The target is a DM2 domain-containing protein from a candidate division WOR-3 bacterium.

Target sequence: MPRGQALMNRTVKLTEAMQPVFGPGKTIKVRDINKKLWAYIKKHKLMSGEGPLMKRTIKLTPELQALMGKKVSVKVGEMMKLLWKYINANKLF

Starting nanobody binder, numbered sequentially along the chain: EVQLVESGGGLVQAGESLRLSCAASGSIANFWYAGWYRQPPGKQREGVAAILGSGEKNYAESVKGRFAISKANAKNTVYLQMNSLRPEDTAVYYCKVQLFADDYWGQGTQVTVSS

Co-folded model of the target and the binder:
């Protein structure tokens, strides 16, 4: 897992499976991961539920399932943990 | 690695306002989300307000129209403006920030609202 402020300029390698979400290219900067993922979620209207954020879920498109597992949806707090699990398992950072 | 310190709590009378601050020891500009939670006496911790990395804000129904969450990136601080306070808002208030896969919590600040 990345830690500290210097991390924001480091890069993550992009697999082809990541490109529909994070854009074309071979790498992405750590600072851009959160922004791109939130933009994807908003564009595809994937956030559902009402009330506090911790009780809301995000629907997984097939593109997100390729990164996060075959689930219909995940909690907001779980999503980034699943993404970094994928990144680490594939040695992309 | 990142430490969060809440401040701004205290004893106030019903109808008054308080502003809570959550100062981070490092950059939180690229958070996944940040939020405020509270634990009333004898009850479970509950979500109060959140701000997403997209800028979108979210509130518990009991505080809508009265509380406002905001963030000042230059100060690495998240705020909770609490207006029109009620005795039922009495709780320990905690700040939470999720950066990437990591969650960070503050130690809490007491808010007590007397009638």
């Amino acid at each position: 897992m990345p830690r500290g402020q210097a991390l924001m300029n480091r890069t993550v390698k992009l697999t082809e499976a990541m490109q529909p979400v994070f854009g074309p290219g071979k790498t992405i900067k750590v600072r851009d991961i959160n922004k791109k993922l939130w933009a994807y979620i908003k564009k595809h209207k994937l956030m559902s539920g009402e009330g506090p954020l911790m009780k809301r879920t995000i629907k997984l498109t097939p593109e997100l399932q390729a990164l996060m597992g075959k689930k219909v949806s995940v909690k907001v707090g779980e999503m980034m943990k699943l993404l970094w699990k994928y990144i680490n398992a594939n040695k992309l950072f | 690695e990142v430490q969060l310190v809440e401040s701004g709590g205290g004893l106030v009378q019903a109808g008054e306002s308080l502003r809570l601050s959550c100062a981070a020891s490092g950059s939180i500009a690229n958070f996944w989300y940040a939020g405020w939670y509270r634990q009333p006496p004898g009850k479970q911790r509950e979500g109060v307000a959140a701000i997403l990395g997209s800028g979108e804000k979210n509130y518990a129904e009991s505080v809508k129209g009265r509380f406002a969450i905001s963030k000042a990136n230059a100060k690495n601080t998240v705020y909770l403006q609490m207006n029109s306070l009620r005795p039922e808002d009495t709780a320990v208030y905690y700040c939470k920030v999720q950066l990437f896969a990591d969650d960070y919590w503050g130690q809490g600040t007491q808010v007590t609202v007397s009638s």

All structures and binding effects described here come from computed predictions, and none has been measured.

## Variant 1: Gly53

What does changing the binder's glycine 53 to arginine do to the strength of the complex?

Result: It is predicted to weaken it greatly, so the starting design remains the baseline. Gly53, in the CDR2 loop, only grazes target Trp38, and with arginine no reliable binding arrangement emerges. A long, charged side chain may not fit here, or the loop may need glycine's flexibility.

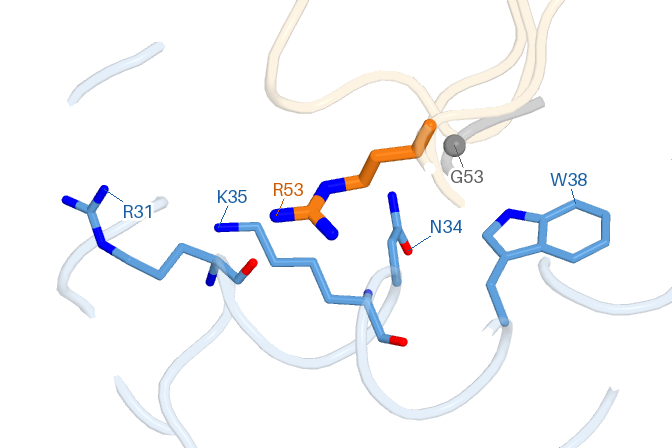
Glycine 53 to arginine, overlaid on the baseline pose near target Asn34, Lys35 and Trp38, with the old side chain gray, the new one orange and target residues blue. These views use one predicted model apiece and draw its polar contacts as dashes; the text goes by what most predictions agree on, which may be fewer bonds.

## Variant 2: Asn58, Gln98 and Ala101

How does binding shift, if at all, with asparagine 58 to threonine, glutamine 98 to glutamate and alanine 101 to isoleucine together?

Result: Predicted binding shifts sharply downward, and the baseline stands. In the baseline, binder Asn58 hydrogen-bonds to the backbone of target Leu53, Gln98 does likewise with target Gly77, and Ala101 rests against target Met1 and Lys81. The variant cannot be placed with confidence, and no single replacement can be blamed.

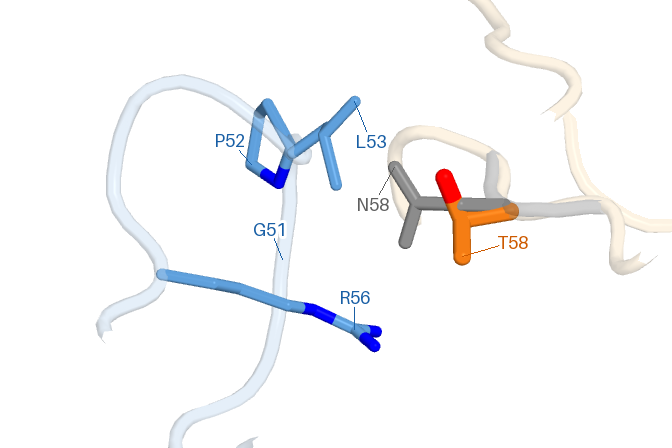
Asparagine 58 to threonine, overlaid on the baseline pose near target Pro52, Leu53 and Arg56.

## Variant 3: Leu99

Does leucine 99 to glutamate weaken or strengthen binding to the target?

Result: It strengthens predicted binding, and Glu99 enters the baseline. Both versions of this CDR3 residue hydrogen-bond through their backbone to target Asn34, while neighbouring binder Phe100 gains contact with target Met80. Glutamate forms no salt bridge, so the benefit may be indirect, through how the loop sits.

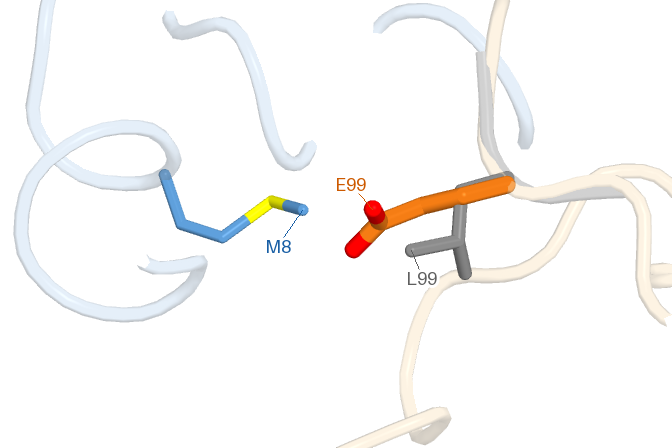
Leucine 99 to glutamate, with target Met8.

## Variant 4: Phe31

Is the phenylalanine 31 to alanine variant a stronger binder?

Result: No, it is predicted to be much weaker, and Phe31 stays. Either side chain at this CDR1 position merely brushes target Asn34. With alanine, however, binder Glu99 loses its hydrogen bond to Asn34, and Phe100 loses contact with target Asn34 and Met80. The ring probably supports the binding loops from within.

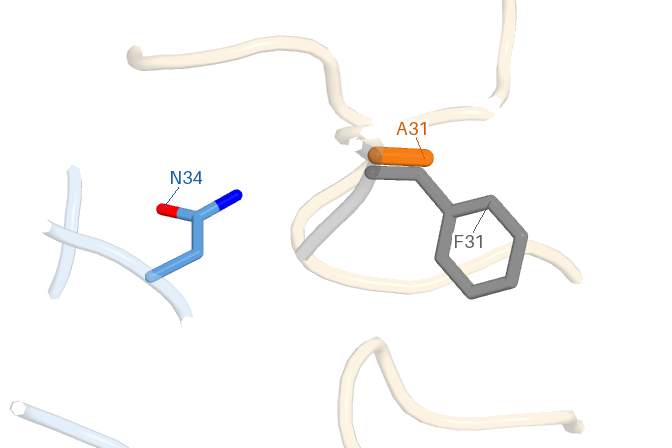
Phenylalanine 31 to alanine, with target Asn34.

## Variant 5: Ser27

Is binding preserved, improved or reduced following serine 27 to arginine?

Result: It is reduced in the prediction, leaving the baseline unchanged. Ser27, in CDR1, has no lasting contact with the target, and arginine only skims target Gly4 and Gln5. Meanwhile binder Phe100 loses contact with target Asn34 and Met80, suggesting that reaching for the edge disturbs more useful packing.

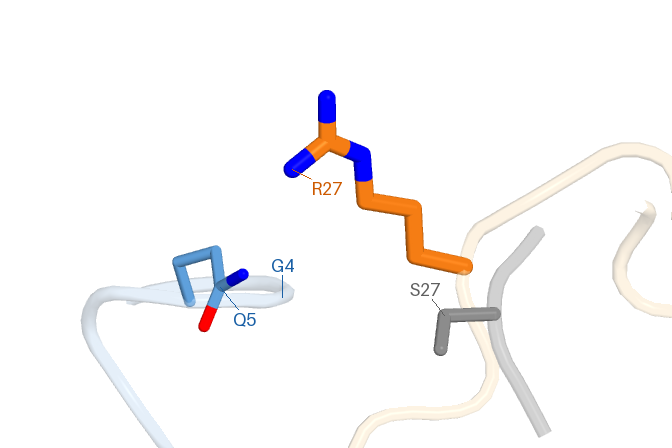
Serine 27 to arginine, with target Gly4 and Gln5.

## Variant 6: Asn58

What would you expect asparagine 58 to leucine to do to binding, if anything?

Result: It is expected to strengthen it, and Leu58 is carried forward. This CDR2 position gives up its hydrogen bond to target Leu53 and its contact with Pro52, and now lies against Leu53 and Arg56. Binder Leu52 trades target Leu53 for Met47, and Phe100 loses target Met80. Nonpolar packing on this target loop apparently outweighs the losses.

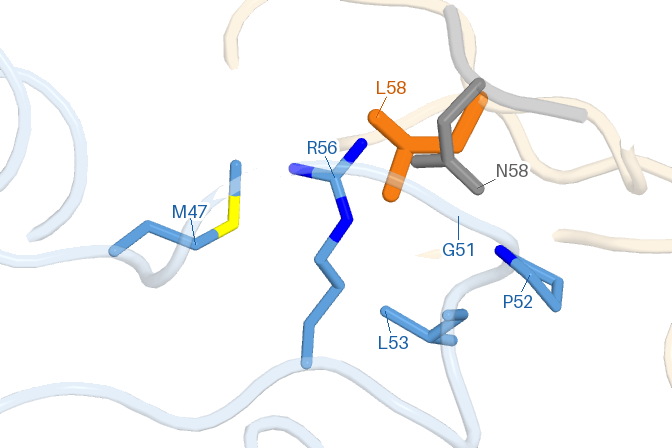
Asparagine 58 to leucine, with target Met47, Pro52, Leu53 and Arg56.

## Variant 7: Phe100

What does phenylalanine 100 to leucine do to the strength of the complex?

Result: It strengthens the modelled complex, which becomes the baseline. Leucine keeps contact with target Val30 and Trp84 and exchanges Met8 for Leu7, while binder Glu99 picks up Met8. This hydrophobic pocket between target helices evidently can accept a side chain without a ring.

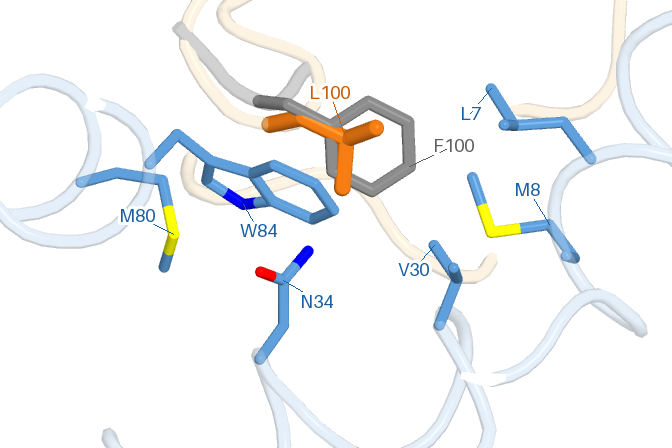
Phenylalanine 100 to leucine, with target Leu7, Met8, Val30 and Trp84.

## Variant 8: Leu52

How does binding shift, if at all, with leucine 52 to serine?

Result: It shifts far downward in the prediction, so Leu52 is retained. In CDR2, leucine spans target Trp38 and Met47, whereas serine reaches only Trp38. A small polar group probably leaves this greasy surface poorly covered.

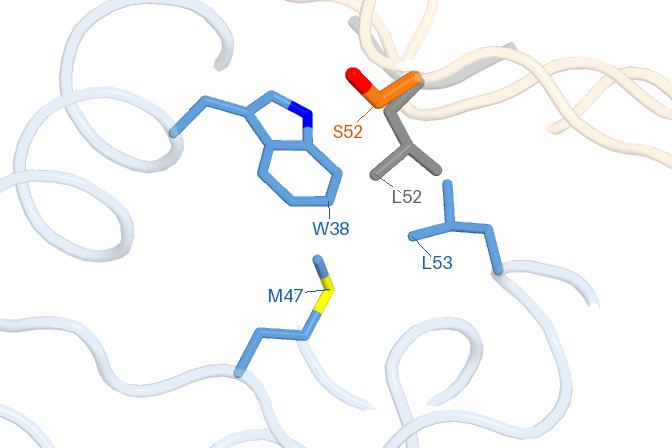
Leucine 52 to serine, with target Trp38, Met47 and Leu53.

## Variant 9: Leu52

Does leucine 52 to arginine weaken or strengthen binding?

Result: It greatly weakens predicted binding, and the baseline holds. Where leucine nestles against target Trp38 and Met47, arginine yields no dependable model of the complex. Taken with serine, this suggests that the site needs nonpolar bulk, for which a long, charged side chain is no substitute.

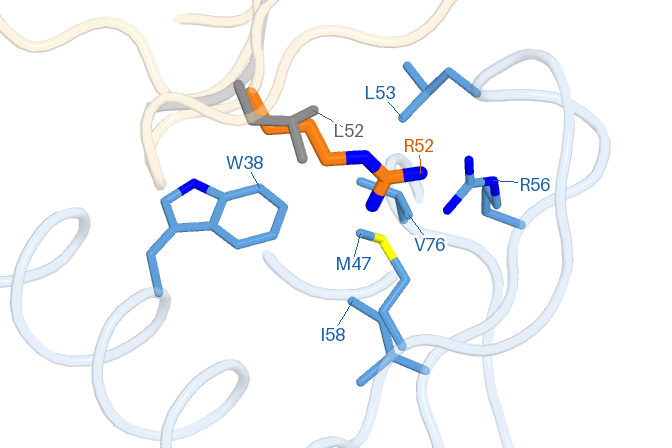
Leucine 52 to arginine, overlaid on the baseline pose near target Trp38, Met47, Leu53 and Arg56.

## Variant 10: Gly53

Is the glycine 53 to isoleucine variant a stronger binder?

Result: No, it is computed to be far weaker, and Gly53 stays. Glycine sits just within reach of target Trp38, while the isoleucine variant finds no convincing placement. Since charged and nonpolar replacements both fare badly, limited space or backbone geometry is a likelier cause than charge.

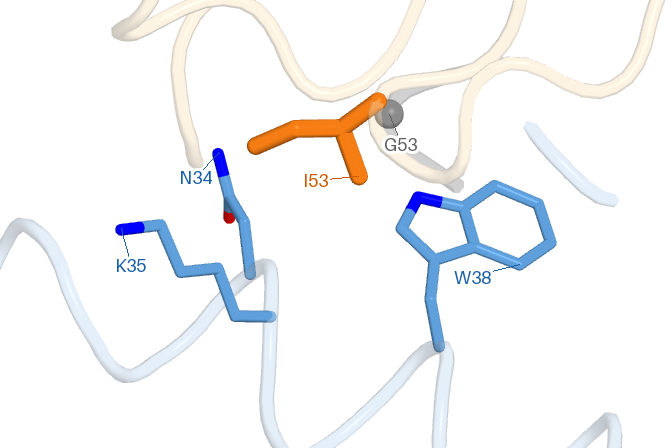
Glycine 53 to isoleucine, overlaid on the baseline pose near target Asn34, Lys35 and Trp38.

## Variant 11: Asn30, Leu100 and Asp102

Is binding preserved, improved or reduced following asparagine 30 to aspartate, leucine 100 to phenylalanine and aspartate 102 to phenylalanine?

Result: Predicted binding is improved, and all three replacements join the baseline. In CDR1, Asp30 keeps asparagine's contacts with target Met8, Arg31 and Asn34, and its negative charge adds a salt bridge to Arg31. Phe100 retains leucine's partners and also reaches target Ile33 and Met80.

Binder Asp102 pairs with target Arg3 in the starting design but has no stable partner by this stage, whereas Phe102 lies against target Met1, Leu7 and Trp84. Elsewhere, binder Glu99 gains target Leu7, and binder Tyr37 loses target Met54. Charge pairing and wider hydrophobic coverage could both help, but their shares cannot be separated.

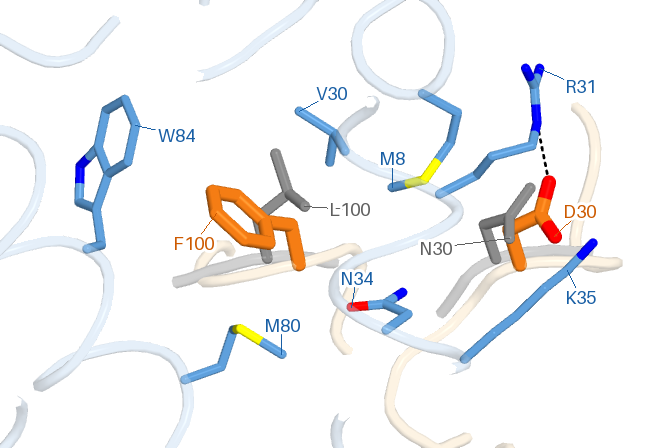
Leucine 100 to phenylalanine and asparagine 30 to aspartate, with target Val30, Arg31, Asn34, Met80 and Trp84.

## Variant 12: Tyr59

What would you expect tyrosine 59 to phenylalanine to do to binding, if anything?

Result: It is expected to do little, and the baseline keeps Tyr59. Either ring at this CDR2 position only grazes target Gly51 and Pro52, so the hydroxyl seems dispensable. Binder Glu99 swaps contact with target Leu7 for a hydrogen bond to the backbone of target Gly4, without a clear net effect.

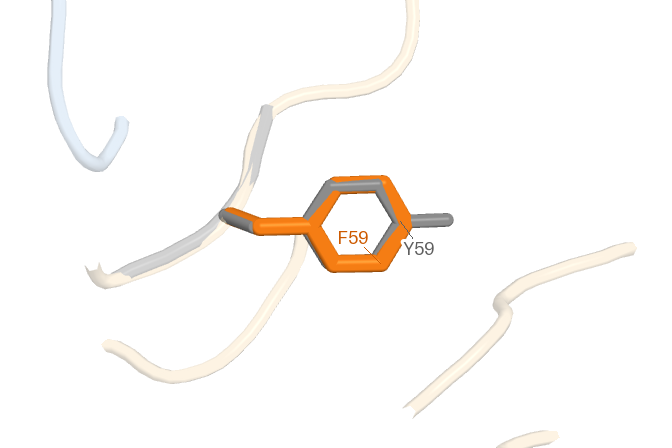
Tyrosine 59 to phenylalanine, with no target residue near enough to be drawn.

## Variant 13: Phe100

What does phenylalanine 100 to isoleucine do to the strength of the complex?

Result: It weakens the modelled complex, so Phe100 remains. Isoleucine gains target Met8 but gives up Ile33 and Met80. Binder Tyr37 regains target Met54, but Glu99 loses target Leu7, and Phe102 loses both Leu7 and Trp84. Since leucine does well here in an earlier baseline, the trouble may be isoleucine's branching next to the backbone, or the changed neighbours.

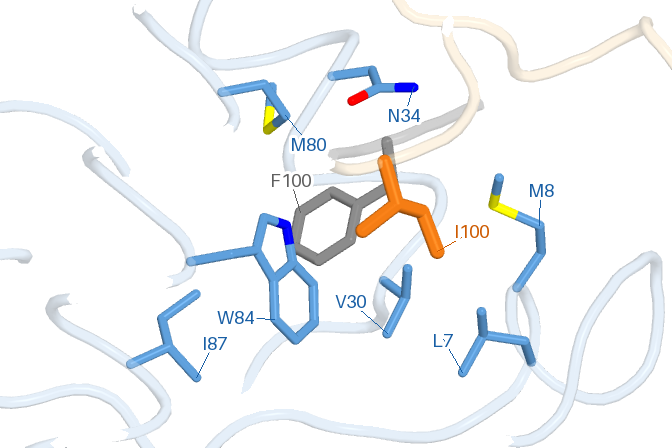
Phenylalanine 100 to isoleucine, with target Leu7, Met8, Val30, Met80 and Trp84.

## Variant 14: Phe100

How does binding shift, if at all, with phenylalanine 100 to valine?

Result: The predicted shift is downward, and the baseline stands. Valine keeps only target Leu7 and Trp84, and binder Phe102 leaves those residues for target Arg3. Binder Tyr104 hydrogen-bonds to Arg3 and Tyr37 regains target Met54, without making up the difference. Branched like isoleucine but shorter, valine probably underfills the pocket.

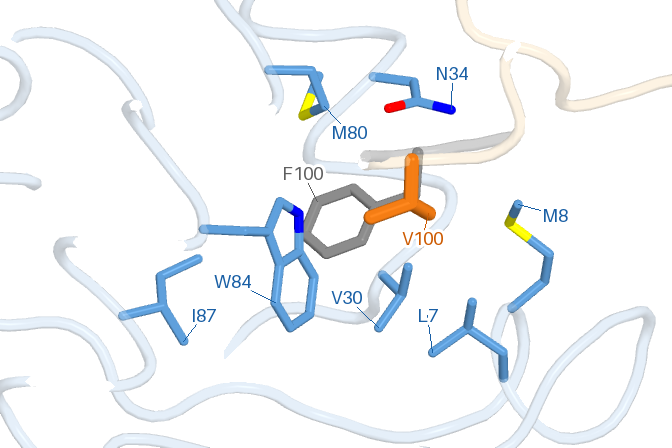
Phenylalanine 100 to valine, with target Leu7, Val30, Met80 and Trp84.

## Variant 15: Trp32

Does tryptophan 32 to leucine weaken or strengthen binding?

Result: It is predicted to weaken it severely, and Trp32 is kept. Leucine at this CDR1 position still meets target Asn34, Trp38 and Met80, but loses Leu37, Ile41, Met79 and the hydrogen bond to the backbone of Val76. The binder also shifts on the target. Tryptophan's broad ring and its NH donor appear to anchor it between the helices.

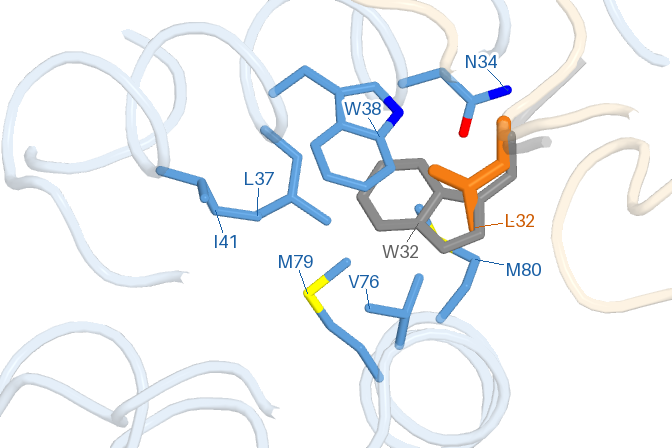
Tryptophan 32 to leucine, with target Leu37, Trp38, Ile41, Val76, Met79 and Met80.

## Variant 16: Phe102

Is the phenylalanine 102 to leucine variant a stronger binder?

Result: No, it is predicted to bind about as well, and the baseline keeps Phe102. Leucine holds on to target Met1 and trades Leu7 and Trp84 for Arg3, while binder Glu99 gains a hydrogen bond to the backbone of target Gly4. This CDR3 position seems not to require an aromatic ring.

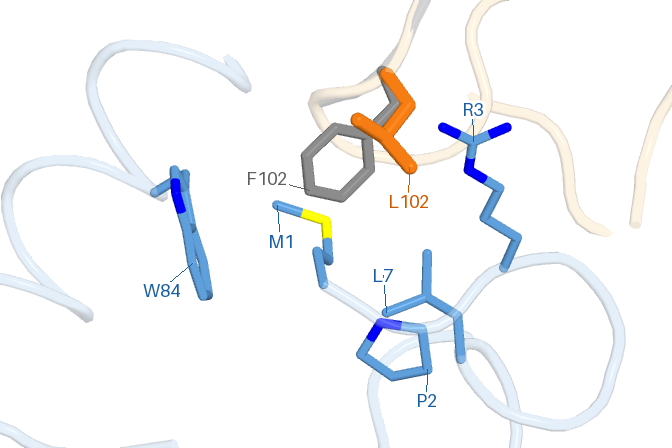
Phenylalanine 102 to leucine, with target Met1, Arg3, Leu7 and Trp84.

## What the target wants from a binder

The best design is variant 11, which has a confidently modelled interface and is predicted to bind far better than the start. It differs by asparagine 30 to aspartate, asparagine 58 to leucine, leucine 99 to glutamate and aspartate 102 to phenylalanine.

Final sequence: EVQLVESGGGLVQAGESLRLSCAASGSIADFWYAGWYRQPPGKQREGVAAILGSGEKLYAESVKGRFAISKANAKNTVYLQMNSLRPEDTAVYYCKVQEFAFDYWGQGTQVTVSS

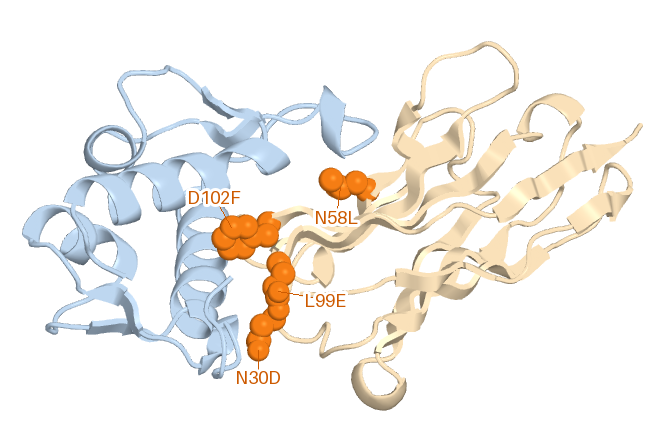
The whole final complex, with the target pale blue, the binder pale orange and side chains that differ from the start as orange spheres.

The predictions favor hydrophobic anchors between the target's helices. Binder position 32 prefers tryptophan, reaching target Leu37, Ile41 and Met79. Position 100 needs a large nonpolar side chain against target Leu7, Val30 and Trp84: phenylalanine in the final design, though leucine does well in an earlier setting. Leucine suits position 52, against target Trp38 and Met47, and position 58, against target Leu53 and Arg56. Position 102 accepts phenylalanine or leucine.

Around these anchors, the predictions prefer glutamate to leucine at binder position 99. The final model also pairs binder Asp30 with target Arg31, Asp103 with target Lys81, and Gln98 with the backbone of target Gly77, though none of these is tested alone.

They disfavor serine or arginine at binder position 52, isoleucine or valine at 100, leucine at 32 and arginine at 27. They also favor keeping binder Phe31 and Gly53, which hardly touch the target yet appear essential to how the loops meet it.